Biochemist: The target is a putative phage protein.

Target sequence: MAEITEINRACNLVMTLSEGKQLFAEPLDIELFRRFYRPLALVWGQLSNEGLIGPAGEAIAWYLLRDNVSKLISAQEAEAIEAEIRSSVWLLVPSSSGFSRILLHQALGNGKITEEEKDEVMNSLVYFIAASAIERGERRSEILKLMSHGNLGLTSQGFTDWSASQAILPKAENGKAATS

Starting minibinder: MNVDYENLGRADLLDTLEELARNGSFGEALSFVRRLLRMVRDQARRYIDEYYDDDDRRYRFFYREMYERVIRERFGMTAREFTRALFRLLRENL

This is the structural model for those sequences.
Amino acid sequence: MAEITEINRACNLVMTLSEGKQLFAEPLDIELFRRFYRPLALVWGQLSNEGLIGPAGEAIAWYLLRDNVSKLISAQEAEAIEAEIRSSVWLLVPSSSGFSRILLHQALGNGKITEEEKDEVMNSLVYFIAASAIERGERRSEILKLMSHGNLGLTSQGFTDWSASQAILPKAENGKAATS
Amino acid sequence: MNVDYENLGRADLLDTLEELARNGSFGEALSFVRRLLRMVRDQARRYIDEYYDDDDRRYRFFYREMYERVIRERFGMTAREFTRALFRLLRENL
């Protein structure tokens, strides 16, 4: 259990979005994992049974969660998971002082993410969260590594360290005028 | 709606997307998308099986490449264009 928890923390999703925005997501912590395990397992089970683990699953996991087409997930359960995702996923938004940070919930409410980006973000996130919650060991690592493509990536860094590493690149611009 | 997924090409795909956008329910659109994705997966696996053992780590690595190849060859689209067309269908029927 502790060993599995450390593996789960070592594999965080990052996404590059339009206008230099960057998204950071962790697997669910243990309390949220226990609360949402059943709906996540049902979505993941449906993807697995239909042979859609991989790029196909990355494209539709959120829509499977929303539709209740499996008749195994209520609308209330699906909304509860989506609400948690929106409230626990960070965005770094470029600003004159480097980056500002906001939650995905705020970004969606403020129109900072287009409808097309929302589709990409939510489907990738639900897939990532389901995979990281349900799969274990080497298979989990293999499945998550395959998400590293295009504008998706993985980091072993926590949010604080990862966000600090992003600020180094913009700081080169901040120092070029007067202070360097 | 009866779809011949095994022989589905670009024109039939676009016609079906348009018909589902006009006349389909979200459930029908999602059912179509799931079966379409299964067909793409099956074709991608056929390409991989010709060249790689399925217990080879490279098999899983090349799966995405073959998935994208099927989409380009069958539908004349990038995987991103294909996925965005599916998102549009699903969002508009939601």

Structural biologist: All the structures and binding outcomes here are computational estimates, and none has been measured.

Biochemist: What is the expected outcome of Y67E+F87P, relative to the starting binder?

Structural biologist: Binding is likely to be severely impaired, and no reliable complex emerges. In the parent sequence, Y67 in helix 3 covers the target's P55 and A56, while F87 in helix 4 lies against target A59, Y63, D119, E120 and N123. Glutamate brings charge to a nonpolar patch and proline tends to break helices, so either could be responsible.

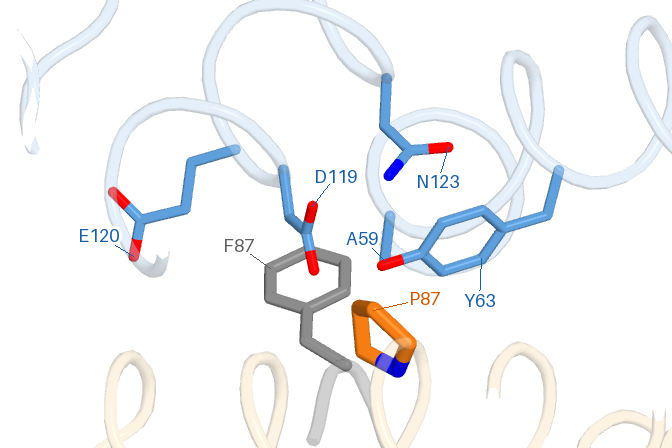
F87P near target A59, Y63 and D119, with the old side chain gray, the new one orange and target residues blue. Only one of the repeated predictions is pictured each time, with dashes for its possible hydrogen bonds; a bond that most other predictions lack is treated as absent in the text.

Biochemist: Is binding impaired by R64F+F87E+R91V+L94A?

Structural biologist: Yes, heavily, according to the prediction, which gives no trustworthy pose. Binder R64 pairs with target E58 and hydrogen-bonds to H149 and the L146 backbone; binder R91 pairs with target D119, and L94 touches target R66. Besides removing those side chains, the mutant puts glutamate beside the target's D119 and E120, plausibly causing repulsion.

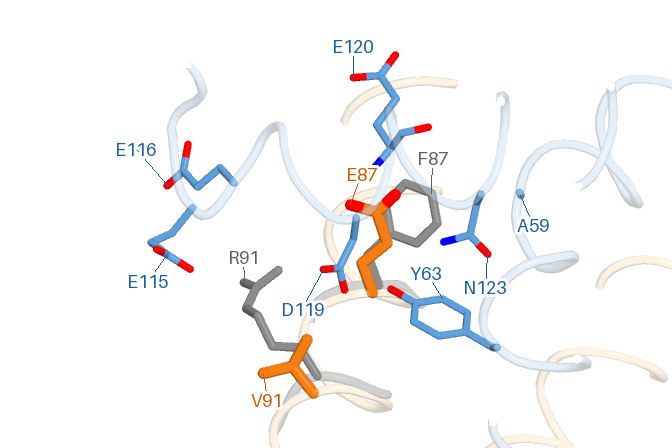
F87E and R91V with target Y63, E115, D119 and E120.

Biochemist: Is R34M+F87Q better, worse or a tie?

Structural biologist: Better, as modelled, so it becomes the parent sequence. In helix 2, M34 gives up the arginine's salt bridge to target E50 but still rests against that residue and target L64. Q87 touches less than phenylalanine did, yet hydrogen-bonds to the target's A59 backbone. A neutral polar group may suit this acid-lined site, though the two mutations cannot be separated.

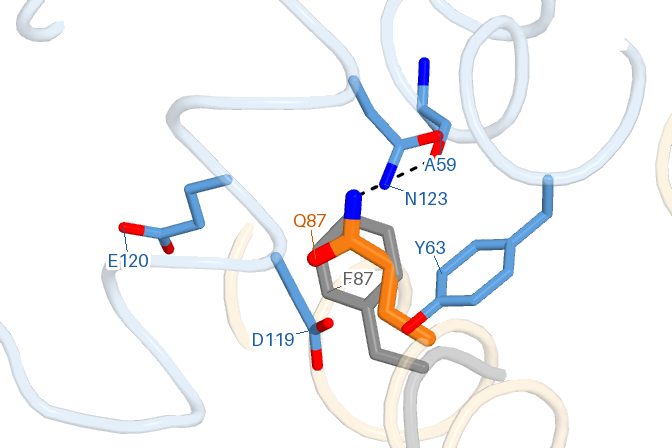
F87Q with target A59, Y63, D119, E120 and N123.

Biochemist: Would R60T+E92V disrupt binding?

Structural biologist: No, predicted binding looks undisturbed, and the parent sequence stays, as it does after any tie. Threonine at binder position 60 touches target L146 just as arginine did, so a long, charged side chain seems unnecessary. Position 92 has no consistent contact either way.

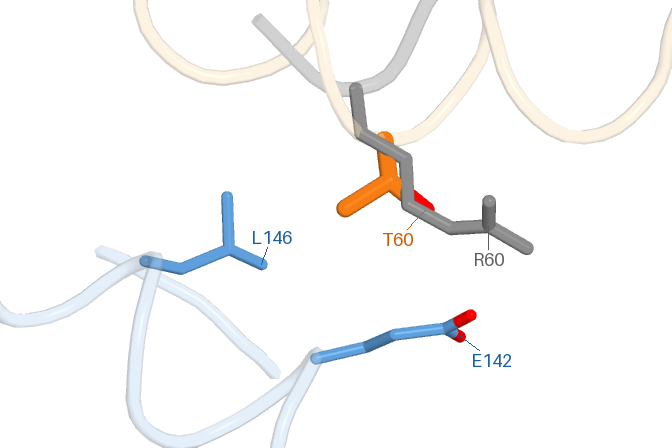
R60T with target E142 and L146.

Biochemist: How would you characterise the impact of R80K+L94A on the bound state?

Structural biologist: The modelled bound state is essentially unaltered. Binder R80 forms a salt bridge with target E120, which lysine only grazes. Shortening the terminal L94 loses its contact with target Y63 and R66. Both interactions appear dispensable here.

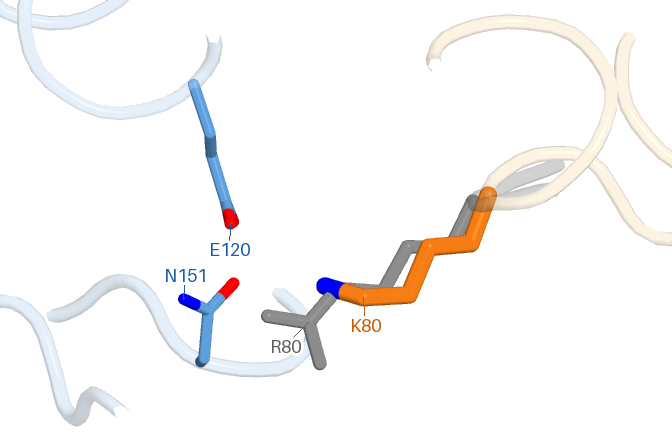
R80K with target E120 and N151.

Biochemist: What do you expect from L37V+R38K+R57M+T83F?

Structural biologist: Binding is likely comparable to the parent sequence. Binder V37 keeps target A56 and exchanges I60 for L52, while K38 preserves the salt bridge to target E50. M57 only brushes target E142. F83 extends from target A59 onto P55 and A56, but binder Y67 loses A56, so the coverage may simply be redistributed.

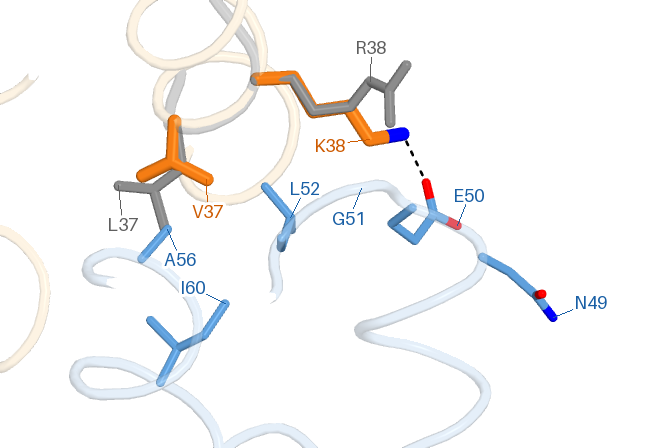
R38K and L37V with target E50, L52, A56 and I60.

Biochemist: Does L37F+R64N impair binding?

Structural biologist: No, it is predicted to be preserved. Binder F37 remains on nonpolar surface, meeting target A56 and A59 instead of A56 and I60. N64 gives up the arginine's contact with target P55 and H149 but hydrogen-bonds to the L146 backbone, which may compensate.

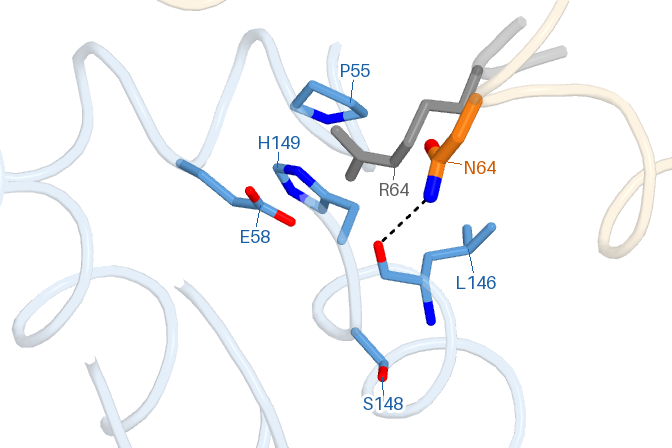
R64N with target P55, L146 and H149.

Biochemist: Better, worse or a tie for R41F+R64S?

Structural biologist: A predicted tie. Binder F41 cannot make the arginine's hydrogen bond to the target's G51 backbone, but lies against G51 and I53. S64 retains only target H149. The salt bridge between binder R38 and target E50 also disappears, suggesting that this loop of the target tolerates different ways of being held.

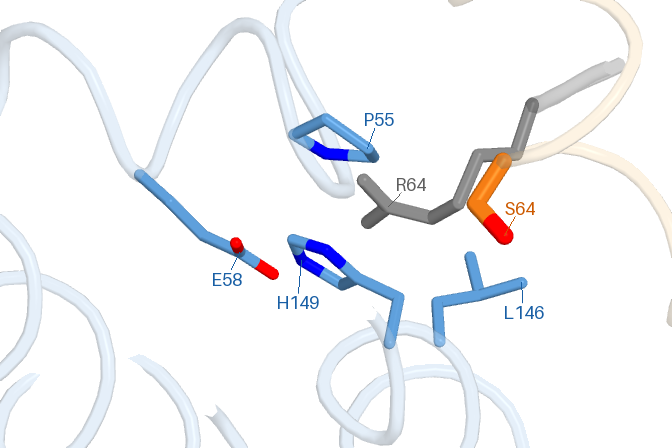
R64S with target P55, E58, L146 and H149.

Biochemist: Would Y67H+R80F+R84L+L90F disrupt the interaction?

Structural biologist: Yes, predicted binding is weaker. Binder H67 keeps target P55 but loses A56, and F90 stays against target Y63. Replacing both R80 and R84 removes their salt bridges to target E120, leaving greasy side chains near acidic ones. That is a plausible cost, although no mutation is isolated.

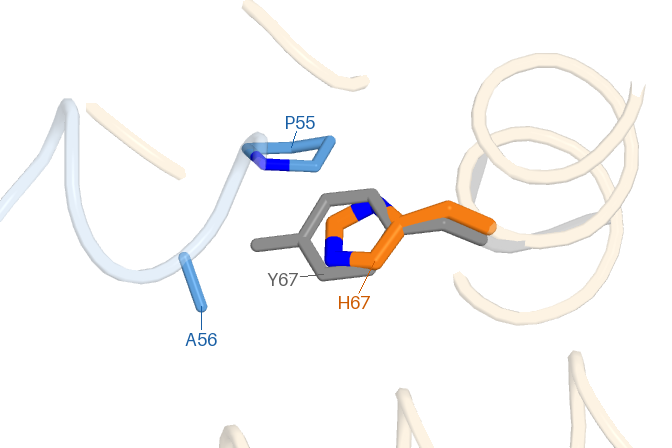
Y67H with target P55 and A56.

Biochemist: What does L37E+R84V+R88L+R91L do to the bound state?

Structural biologist: It is strongly destabilised in the prediction, with no dependable binding mode left. Glutamate replaces a leucine that sat against the target's nonpolar A56 and I60. Helix 4 also loses the arginines paired with target E120 and D119, along with R88, which only skimmed D119. Burying a charge and abandoning those acids could both hurt.

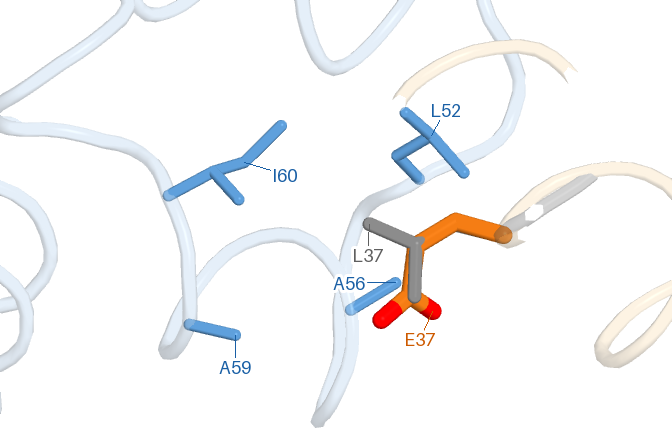
L37E, laid onto the parent sequence's pose, with target L52, A56, A59 and I60.

Biochemist: What is the expected result of T83I+R91N?

Structural biologist: Binding is likely impaired relative to the parent sequence. Binder I83 touches target A59 as threonine did. N91 still reaches target D119, but loses the salt bridge and the contact with E115. I suspect the missing positive charge, though the isoleucine may contribute.

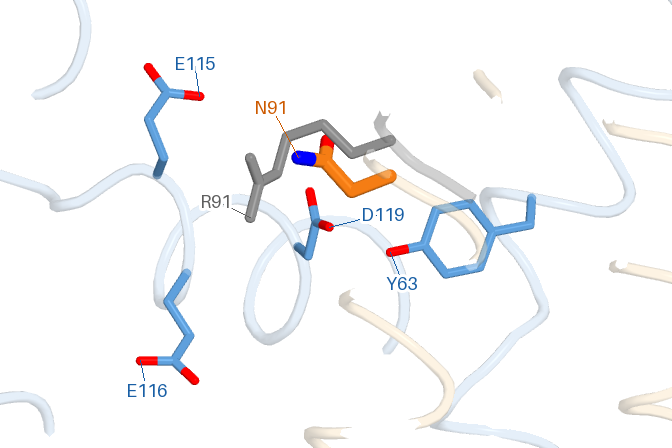
R91N with target E115, E116 and D119.

Biochemist: Is binding impaired by R38M+R84Y?

Structural biologist: No, the model has it holding steady. Binder M38 stays against target E50, without the salt bridge or the L52 contact, and binder R41 gains a hydrogen bond to the E50 backbone. Y84 lies along target E116 and E120. Losing the R84 salt bridge seems tolerable with R80 and R91 still present.

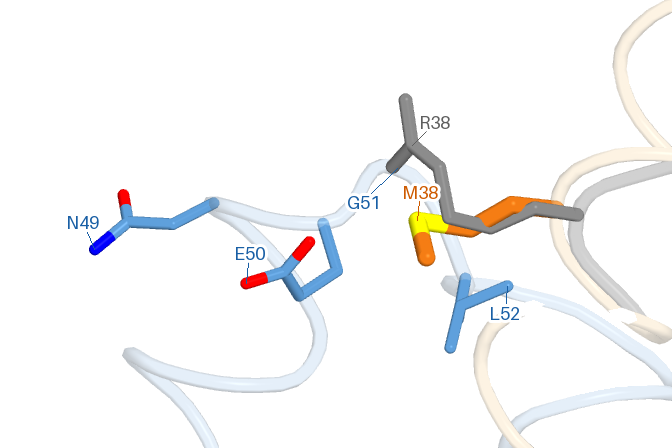
R38M with target E50, G51 and L52.

Biochemist: Would you call L30R+Q87M better, worse or a tie?

Structural biologist: Far worse, by prediction. Binder R30 keeps target L64 and gains a salt bridge to D67, while M87 spreads across target A59, Y63, D119, E120 and N123. However, the glutamine's hydrogen bond to the A59 backbone goes, and binder F26 loses target Y63. Those losses may matter, but the contacts do not readily explain so large a drop.

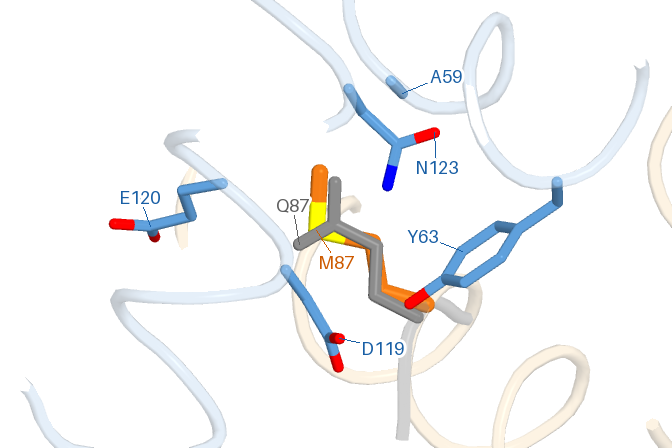
Q87M with target A59, Y63, D119, E120 and N123.

Biochemist: Would R38Q+R60W disrupt binding?

Structural biologist: No, computed binding is about the same. Binder Q38 replaces the salt bridge with hydrogen bonds to the side chain and backbone of target E50, and keeps L52. W60 rests on target L146, as arginine and threonine do, so the extra bulk brings no evident gain.

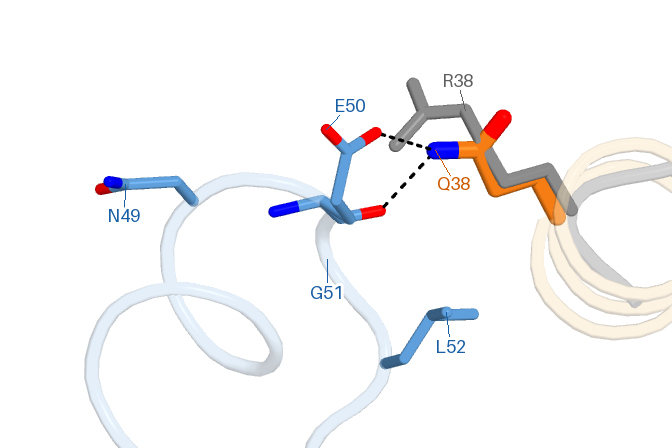
R38Q with target E50, G51 and L52.

Biochemist: How does R57E+R58D+R60T+R64L affect the bound state?

Structural biologist: It is predicted to be stabilised, and this mutant becomes the parent sequence. In the loop before helix 3, E57 makes no lasting contact, but D58 forms a new salt bridge with target K145. Binder T60 now touches target K145 as well as L146, and binder L64 adds target L146 to P55 and H149. Shedding arginines near a lysine and covering a leucine both make chemical sense, but the credit belongs to the set.

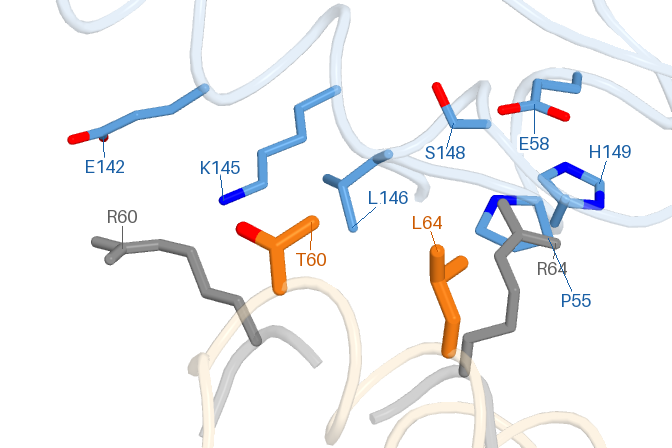
R64L and R60T with target P55, K145, L146 and H149.

Biochemist: What should we expect from A29S+L64N?

Structural biologist: Binding is likely comparable to the new parent sequence. Binder position 29 has no stable contact before or after. N64 loses target P55, keeps H149 and hydrogen-bonds to the L146 backbone, while the binder's Y63 takes up P55. The previous gain therefore seems not to require leucine here.

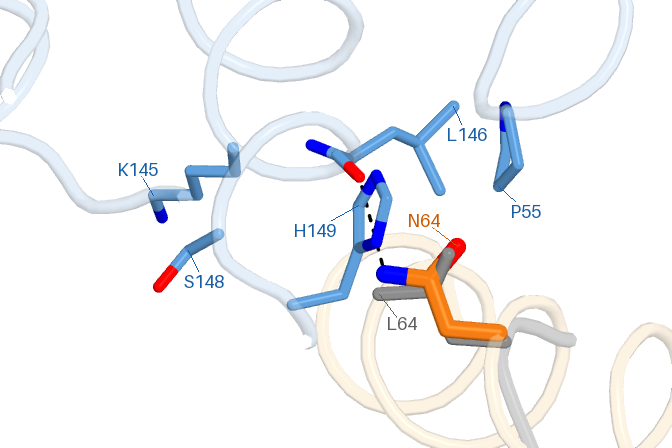
L64N with target P55, L146 and H149.

Biochemist: Does L8M+F61A impair binding?

Structural biologist: No, it is expected to be preserved. Binder position 8 makes no persistent contact with either side chain. Trimming F61 removes its contact with target K145, which suggests that the ring contributes little.

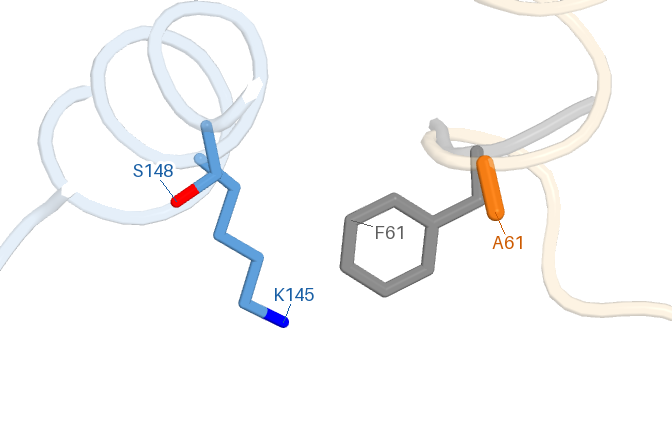
F61A with target K145 and S148.

Biochemist: Is F26V+M34V+Y67G+L90D better, worse or a tie?

Structural biologist: Much worse in the prediction, with no credible complex. In the parent sequence, F26 and L90 both touch target Y63, M34 reaches target E50, L52 and I60, and Y67 covers target P55 and A56. The mutations shrink or add charge to these side chains, probably stripping away nonpolar contact, and glycine may also weaken helix 3.

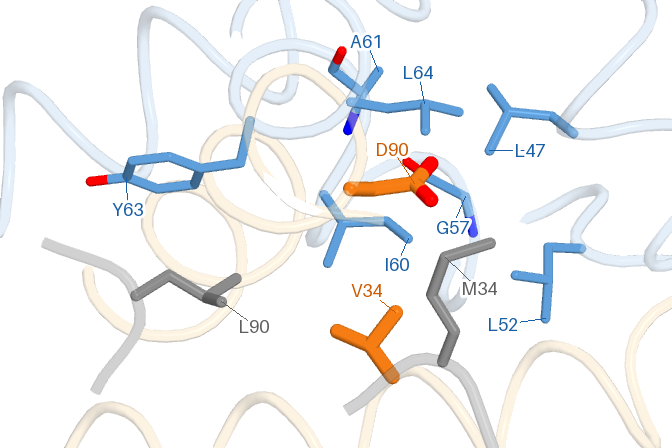
M34V and L90D, laid onto the parent sequence's pose, with target L52, I60 and Y63.

Biochemist: Which design is best overall?

Structural biologist: The one carrying R34M+F87Q and R57E+R58D+R60T+R64L. It has a confidently modelled interface and is predicted to bind better than the start.

Final sequence: MNVDYENLGRADLLDTLEELARNGSFGEALSFVMRLLRMVRDQARRYIDEYYDDDDEDYTFFYLEMYERVIRERFGMTAREFTRALQRLLRENL

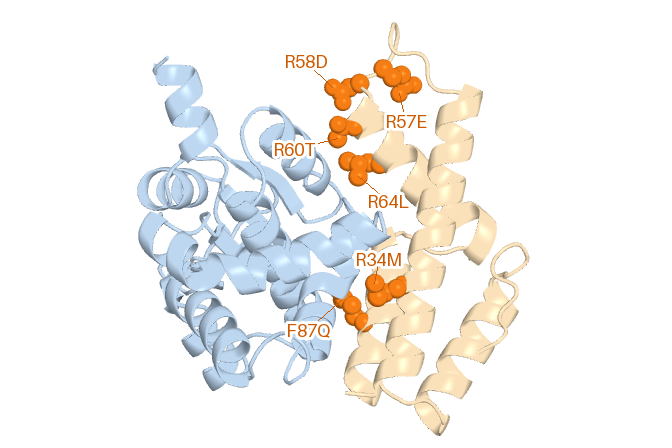
The whole final complex, with the target pale blue, the binder pale orange and side chains that differ from the start as orange spheres.

Biochemist: What does this target want from a binder?

Structural biologist: The predictions favor nonpolar coverage of the target helix running through P55, A56, A59, I60 and Y63, supplied by binder F26, M34, L37, Y67 and L90. Position 37 accepts valine or phenylalanine, whereas every mutant replacing Y67 fares worse, always in company with other mutations.

Around that surface, they favor matched polarity: glutamine at binder position 87 for the target's A59 backbone, arginine at 91 for target D119, and probably an arginine at 80 or 84 for target E120. They also favor the less positive stretch from 57 to 64, with D58 facing target K145. Binder positions 38, 41, 60, 61 and 64 each tolerate quite different side chains.

The changes to avoid, inferred from combined mutations, are charges at binder positions 30, 37, 67 or 90, proline or glycine within the contacting helices, and acidic or extensively greasy replacements facing the target's D119 and E120. Extra contacts alone do not guarantee better predicted binding.